User: The target is hydroxymyristoyl-ACP dehydratase from Bacteroidota: MGIFEKALISGDELLEYIPQRCPFVMVDSYYGKRELSSFTGLTVRDGNVLTDGNLFSESGLIEHMAQSAAVSAGVDFIARGSSVPKGFIGAVSKMKIRMLPEVGKKLNTTITEIQKFQGISLVSAKVECEDQIVAECELKIFLQENE

The starting binder is a nanobody, numbered sequentially: QVQLVESGGGLVQAGGSLRLSCAVSGRTGSITAMGWFRQAPGKEREFVAGINWRRGKTYVADSAKGRFTISRDNAKNSVYLQMDSLKPEDTALYYCAANSIAYDPDEDTYSVQLYWGQGTQVTVSS

Predicted structure:
Amino acid sequence: MGIFEKALISGDELLEYIPQRCPFVMVDSYYGKRELSSFTGLTVRDGNVLTDGNLFSESGLIEHMAQSAAVSAGVDFIARGSSVPKGFIGAVSKMKIRMLPEVGKKLNTTITEIQKFQGISLVSAKVECEDQIVAECELKIFLQENE
Amino acid sequence: QVQLVESGGGLVQAGGSLRLSCAVSGRTGSITAMGWFRQAPGKEREFVAGINWRRGKTYVADSAKGRFTISRDNAKNSVYLQMDSLKPEDTALYYCAANSIAYDPDEDTYSVQLYWGQGTQVTVSS
């Protein structure tokens, strides 16, 4: 069975790992982790707040990669017994966007850990649609703890 | 940095109307979308209405369709939620939220953050 075939966490279950709520959620599936890579997904929908007509926007892709990294870090956080973060701050660098996906298309995203220190995760992100790379970047994700 | 201040909440009888306002300040050019969310005691925060900042397309949750309207006033840097035909089930703390992507050309980086206001209480009596 391929990695992107059955989600481990999807839909409303994902909301326990991020503070965003629909239509501000730009990730709808988590397929798990293999070694240093985590796998996420999104089906592009007309009802998403960052969909522009028939296309998922550049801002939407940036959010998708950031939220995917946050979900991946949040799953690890919860697995260690920590509480759900109240939010996240993402710093995105080395951004490359090759195309904007159409409504109805499924995004398959790989988040690969480069380094982790003091609550900051440095990762790379690669977004594929129909086996073609549509976007990639590096991200620093800082999860905002509850008080 | 983006700051959000909600106002307009209060006590109203069922069937009545209220208009909520969210005053937006700071780095408003980085806003990509805004929305209204609500949370009743013991329940999860839920979406009410949202607006794409660049295009102005609006979104309304099924529970509020036909009754609530989101709008904005760019001159006042404000977002509004007009709530009509209010029901006791609409009683909640209402939050304004803003999605932000800020570009730093010196570092060639984007800062991605979600901002929340402090909330304004809406209470609908039966």

Model: All structures and effects on binding here are computed, not measured.

User: Does Val112→Pro in the binder's CDR3 strengthen binding?

Model: Yes, it is predicted to, making this the best design so far. Valine packs against target Ala66 and forms a backbone hydrogen bond with Gly90. Proline gives these up and rests on target Val92, while binder Leu114 gains target Phe24. Its ring may steady the loop in a favorable shape.

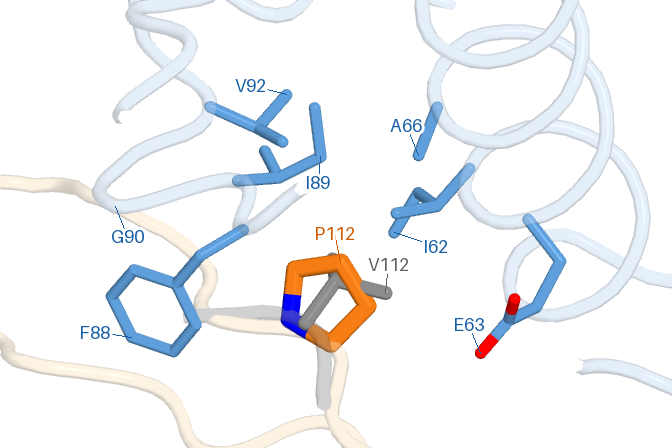
Val112→Pro near target Ala66, Gly90 and Val92, with the old side chain gray, the new one orange and target residues blue. The close-ups each come from a single predicted structure, whose polar contacts are dashed; the text goes by what most predictions agree on, which may be fewer bonds.

User: Good or bad for binding: Ala33→Ser in CDR1 with Arg54→Tyr in CDR2?

Model: Bad, the predictions say, so both are dropped. Serine keeps alanine's contact with target Val49 but loses Phe24, and tyrosine cannot replace arginine's salt bridge to target Asp52. Binder Asn99 also loses its hydrogen bond to target Glu63. Either substitution could be responsible.

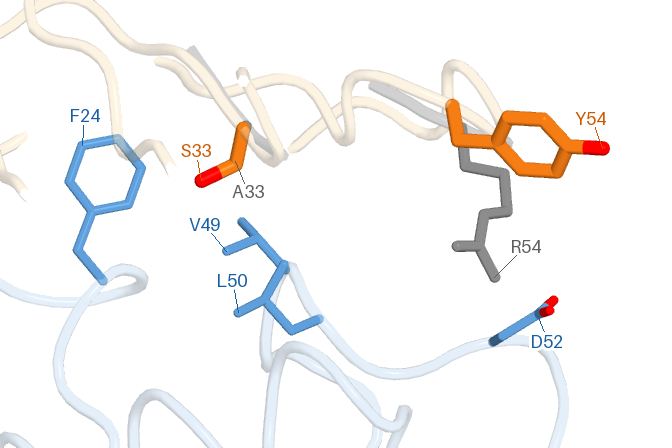
Ala33→Ser and Arg54→Tyr with target Phe24, Val49, Leu50 and Asp52.

User: Would the Gln113→Trp mutant in CDR3 hurt the binder's grip?

Model: No, predicted binding holds steady, and glutamine stays. It has no stable target contact, whereas tryptophan lies against target Ile89. That extra hydrophobic contact apparently adds little.

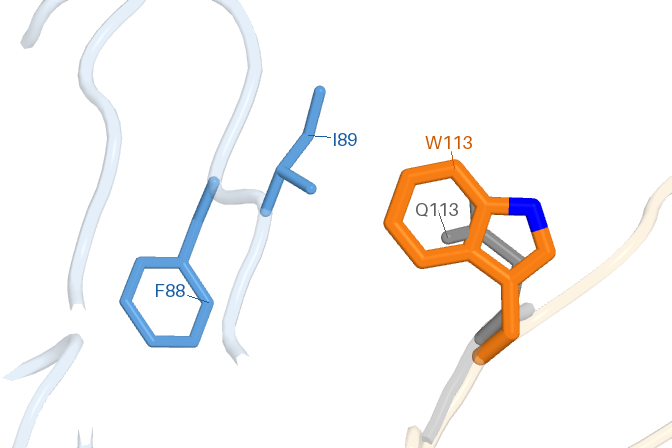
Gln113→Trp beside target Phe88 and Ile89.

User: Does Arg54→Lys with Asp108→Gln strengthen binding?

Model: No, computed binding stays about the same, and neither is kept. Lysine preserves the positive charge and the salt bridge to target Asp52. In CDR3, residue 108 only grazes target Val92 and Ser93, with glutamine also brushing Lys94.

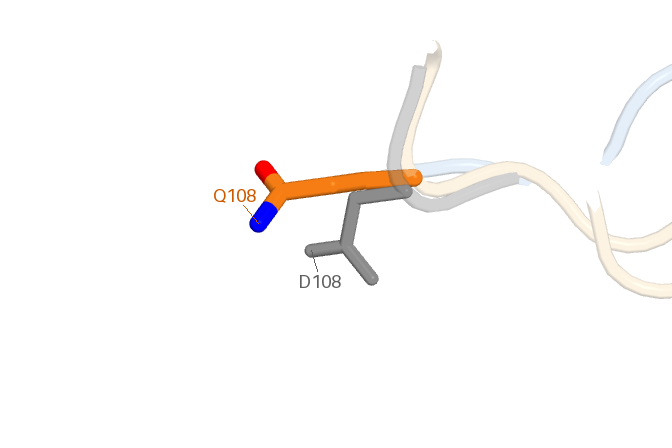
Asp108→Gln, with no target residue close enough to be drawn.

User: Good or bad: Ile51→Asp in CDR2 with Tyr110→Ser in CDR3?

Model: Bad in the prediction, so neither is adopted. Serine retains the backbone hydrogen bond with target Val92 but loses the ring's packing on Ile62 and Met95. Aspartate loses isoleucine's faint contact with target Val49, and its charge might unsettle the nanobody's fold. Their effects cannot be separated.

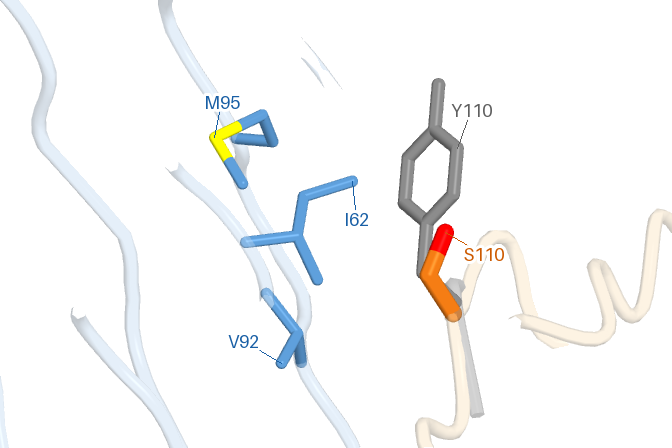
Tyr110→Ser with target Ile62, Val92 and Met95.

User: Would Gly35→Leu in CDR1 hurt the grip?

Model: Yes, it is expected to weaken binding, so glycine stays. Glycine just reaches target Phe24, and leucine only skims Pro23 and Phe24. Meanwhile binder Phe37 and Leu114 lose Phe24, and binder Arg55 loses its salt bridge to target Asp52. Leucine's bulk probably displaces its neighbors.

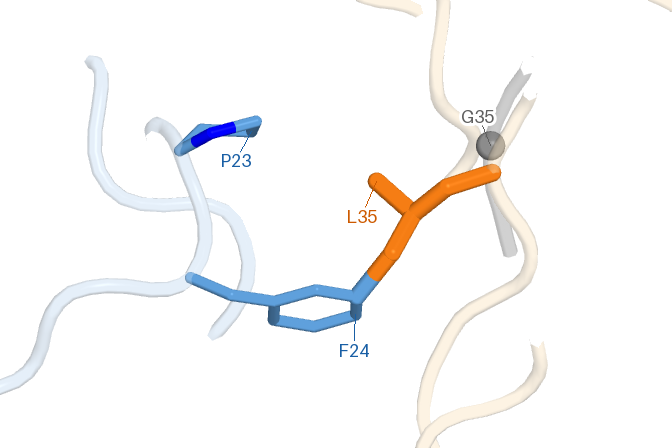
Gly35→Leu beside target Pro23 and Phe24.

User: Does Tyr59→Phe in CDR2 strengthen binding?

Model: No, predicted binding is about the same, and tyrosine stays. Both rings lie against target Gly47, Asn48 and Val49. Removing the hydroxyl costs a hydrogen bond to Asn48's backbone, which therefore seems dispensable.

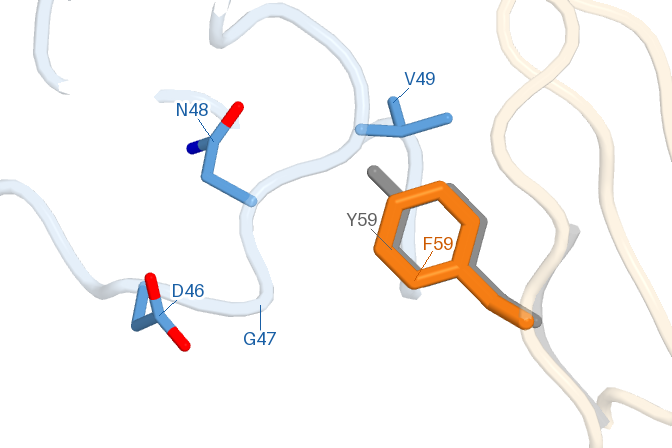
Tyr59→Phe with target Asp46, Gly47, Asn48 and Val49.

User: Good or bad: Tyr110→Phe?

Model: Neither, by prediction, so it is not carried forward. Phenylalanine keeps the packing on target Ile62 and Met95 and the backbone hydrogen bond with Val92. These nonpolar side chains appear content with a ring, with or without its hydroxyl.

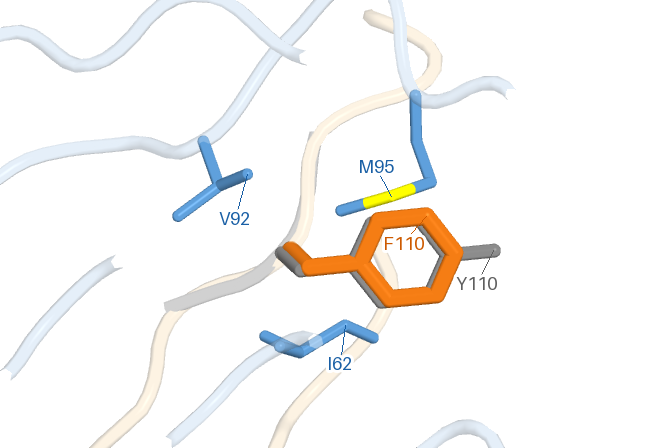
Tyr110→Phe with target Ile62, Val92 and Met95.

User: Would Ser100→Thr with Pro112→Asn, both in CDR3, hurt the grip?

Model: Yes, modelled binding weakens, and both are discarded. Threonine, like serine, hardly meets target Glu63. Asparagine trades proline's contact with target Val92 for packing and a hydrogen bond with Glu63, while binder Arg55 loses its salt bridge. Losing proline's rigidity may matter, though this mutant does not isolate that.

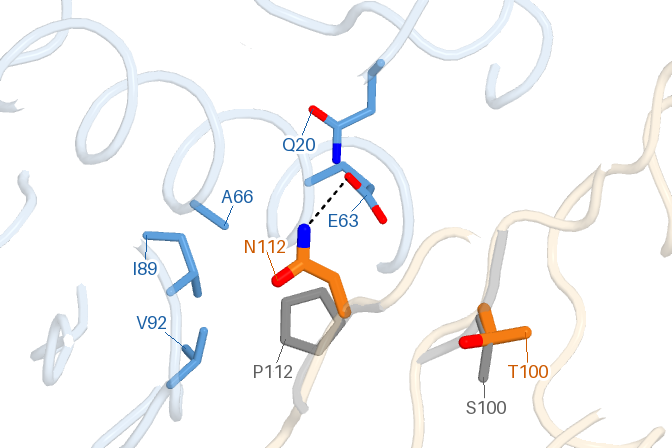
Ser100→Thr and Pro112→Asn with target Glu63, Ala66 and Val92.

User: Does Arg55→Asn in CDR2 strengthen binding?

Model: Yes, predicted binding improves, and this becomes the best design so far. Arginine packs against target Asp52 and forms a salt bridge with it. The shorter asparagine hydrogen-bonds to Asp52 and to the backbone of target Thr51, which binder Asn52 now also engages. Binder Arg54 loses its own salt bridge, so this target loop seems to prefer close hydrogen bonds to long, flexible charged partners.

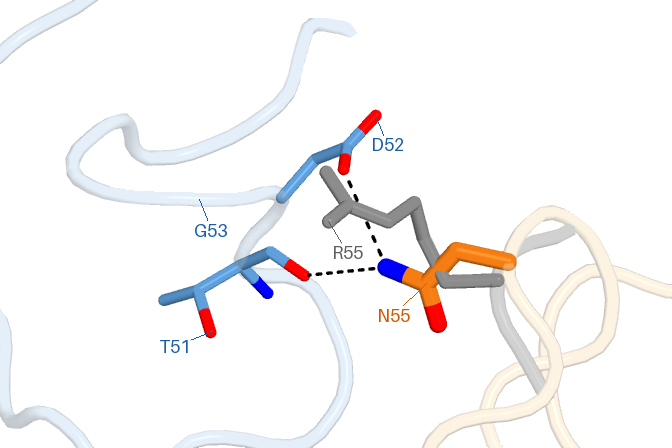
Arg55→Asn with target Thr51, Asp52 and Gly53.

User: Good or bad: Ile101→Tyr in CDR3?

Model: Very bad in the prediction, so isoleucine stays. It nestles against Ser59 and Ile62 on a target helix. With tyrosine, no reliable bound arrangement emerges, so there are no new contacts to interpret. The ring may be too large for the site.

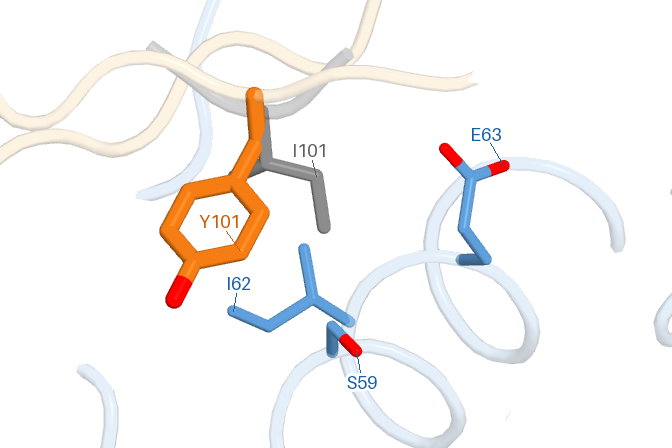
Ile101→Tyr near target Ser59, Ile62 and Glu63.

User: Would Pro112→Ile hurt the grip?

Model: Yes, binding is predicted to weaken, so proline stays. Isoleucine keeps target Val92 and adds Ile62, and binder Lys57 gains a salt bridge to target Asp46. Those gains do not explain the decline. Proline's constraint on the backbone could, and would fit the valine and asparagine results too.

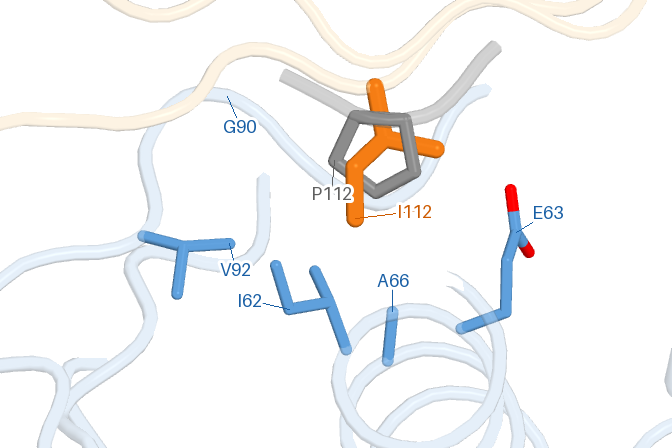
Pro112→Ile with target Ile62, Glu63 and Val92.

User: Does Ser111→His in CDR3 strengthen binding?

Model: No, computed binding is about the same, so serine stays. It only brushes target Gly90, while histidine leans on neighboring Ala91. Added packing along this strand seems to count for little.

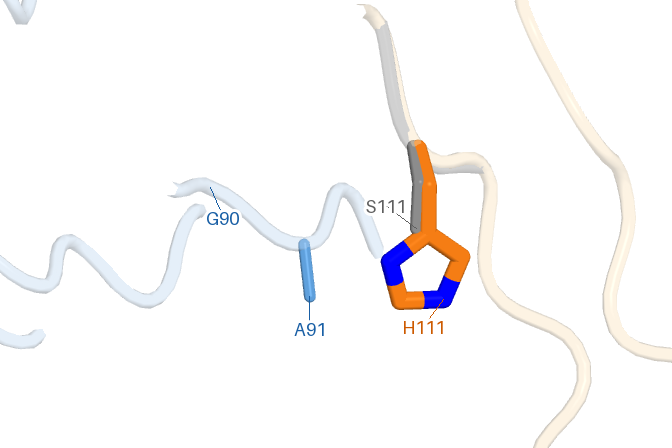
Ser111→His beside target Gly90 and Ala91.

User: Good or bad: Gly35→Ala with Tyr59→Gln?

Model: Good, by prediction, and both enter the best design so far. Alanine's methyl packs against target Pro23 and Phe24, plausibly filling a gap too small for leucine. Glutamine gives up tyrosine's packing and hydrogen bond, only grazing target Cys22, Pro23, Gly47 and Val49. Binder Lys57 now packs on target Gly47 and hydrogen-bonds to Asp46's backbone, while binder Asn52 trades its Thr51 bond for packing on Val49. Neither substitution can take the credit alone.

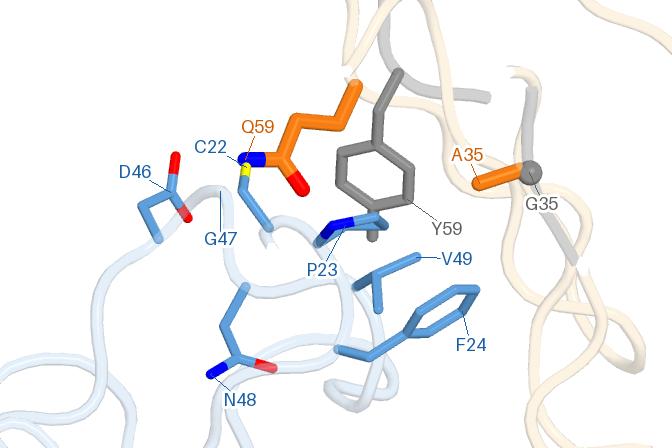
Gly35→Ala and Tyr59→Gln with target Pro23, Phe24, Gly47 and Val49.

User: Would Ala33→Pro hurt the grip?

Model: Yes, predicted binding is far weaker, so alanine stays. Proline keeps target Phe24 and Val49 and adds Leu50, but binder Thr32 loses target Ser59, and binder Lys57 loses Asp46 and Gly47. Here the rigid ring may distort CDR1 and shift how the nanobody sits.

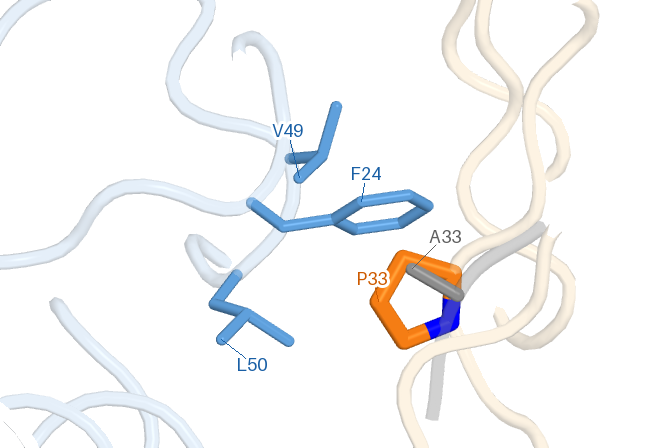
Ala33→Pro with target Phe24, Val49 and Leu50.

User: Does Ala35→Tyr strengthen binding?

Model: No, modelled binding is much weaker, and alanine is retained. Tyrosine keeps target Pro23 and Phe24 and reaches Val49, but binder Ala33 loses both Phe24 and Val49, and binder Phe37 swaps target Arg21 for Pro23. As with leucine, crowding is the likely cause.

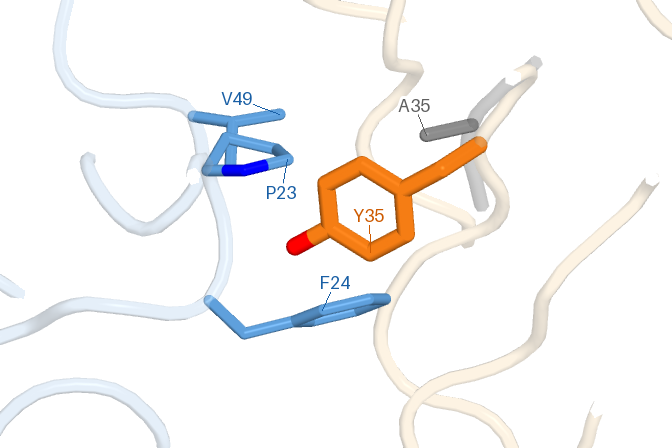
Ala35→Tyr with target Pro23, Phe24 and Val49.

User: Which design is best overall?

Model: The one carrying Gly35→Ala, Arg55→Asn, Tyr59→Gln and Val112→Pro, with a confidently modelled interface and far better predicted binding than the start: QVQLVESGGGLVQAGGSLRLSCAVSGRTGSITAMAWFRQAPGKEREFVAGINWRNGKTQVADSAKGRFTISRDNAKNSVYLQMDSLKPEDTALYYCAANSIAYDPDEDTYSPQLYWGQGTQVTVSS

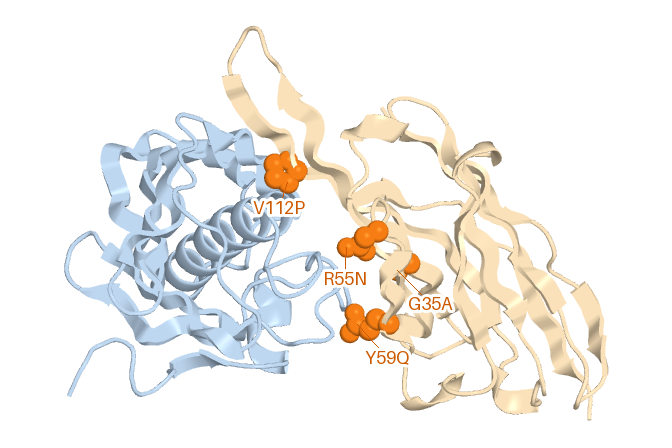
The final complex, with the target pale blue, the binder pale orange and side chains that differ from the start as orange spheres.

User: What does this target want from a binder?

Model: The predictions favor a snug nonpolar fit around target Pro23 and Phe24. Binder Ala33, Ala35, Phe37, Phe47, Ala97 and Leu114 supply it, along with Asn99, which also hydrogen-bonds to target Glu63. Positions 33 and 35 do best small.

Along the target loop from Asp46 to Asp52, they favor polar side chains that bond to the backbone, as binder Asn52, Asn55 and Lys57 do. Position 59 needs no aromatic ring, at least alongside Ala35.

Against target Ile62, Val92 and Met95, they favor isoleucine at binder position 101, tyrosine or phenylalanine at 110 with its backbone bond to Val92, and proline at 112.

They argue against bulk at 35, proline at 33, tyrosine at 101 and replacing Pro112. Larger rings at 111 or 113 add contact without a predicted gain.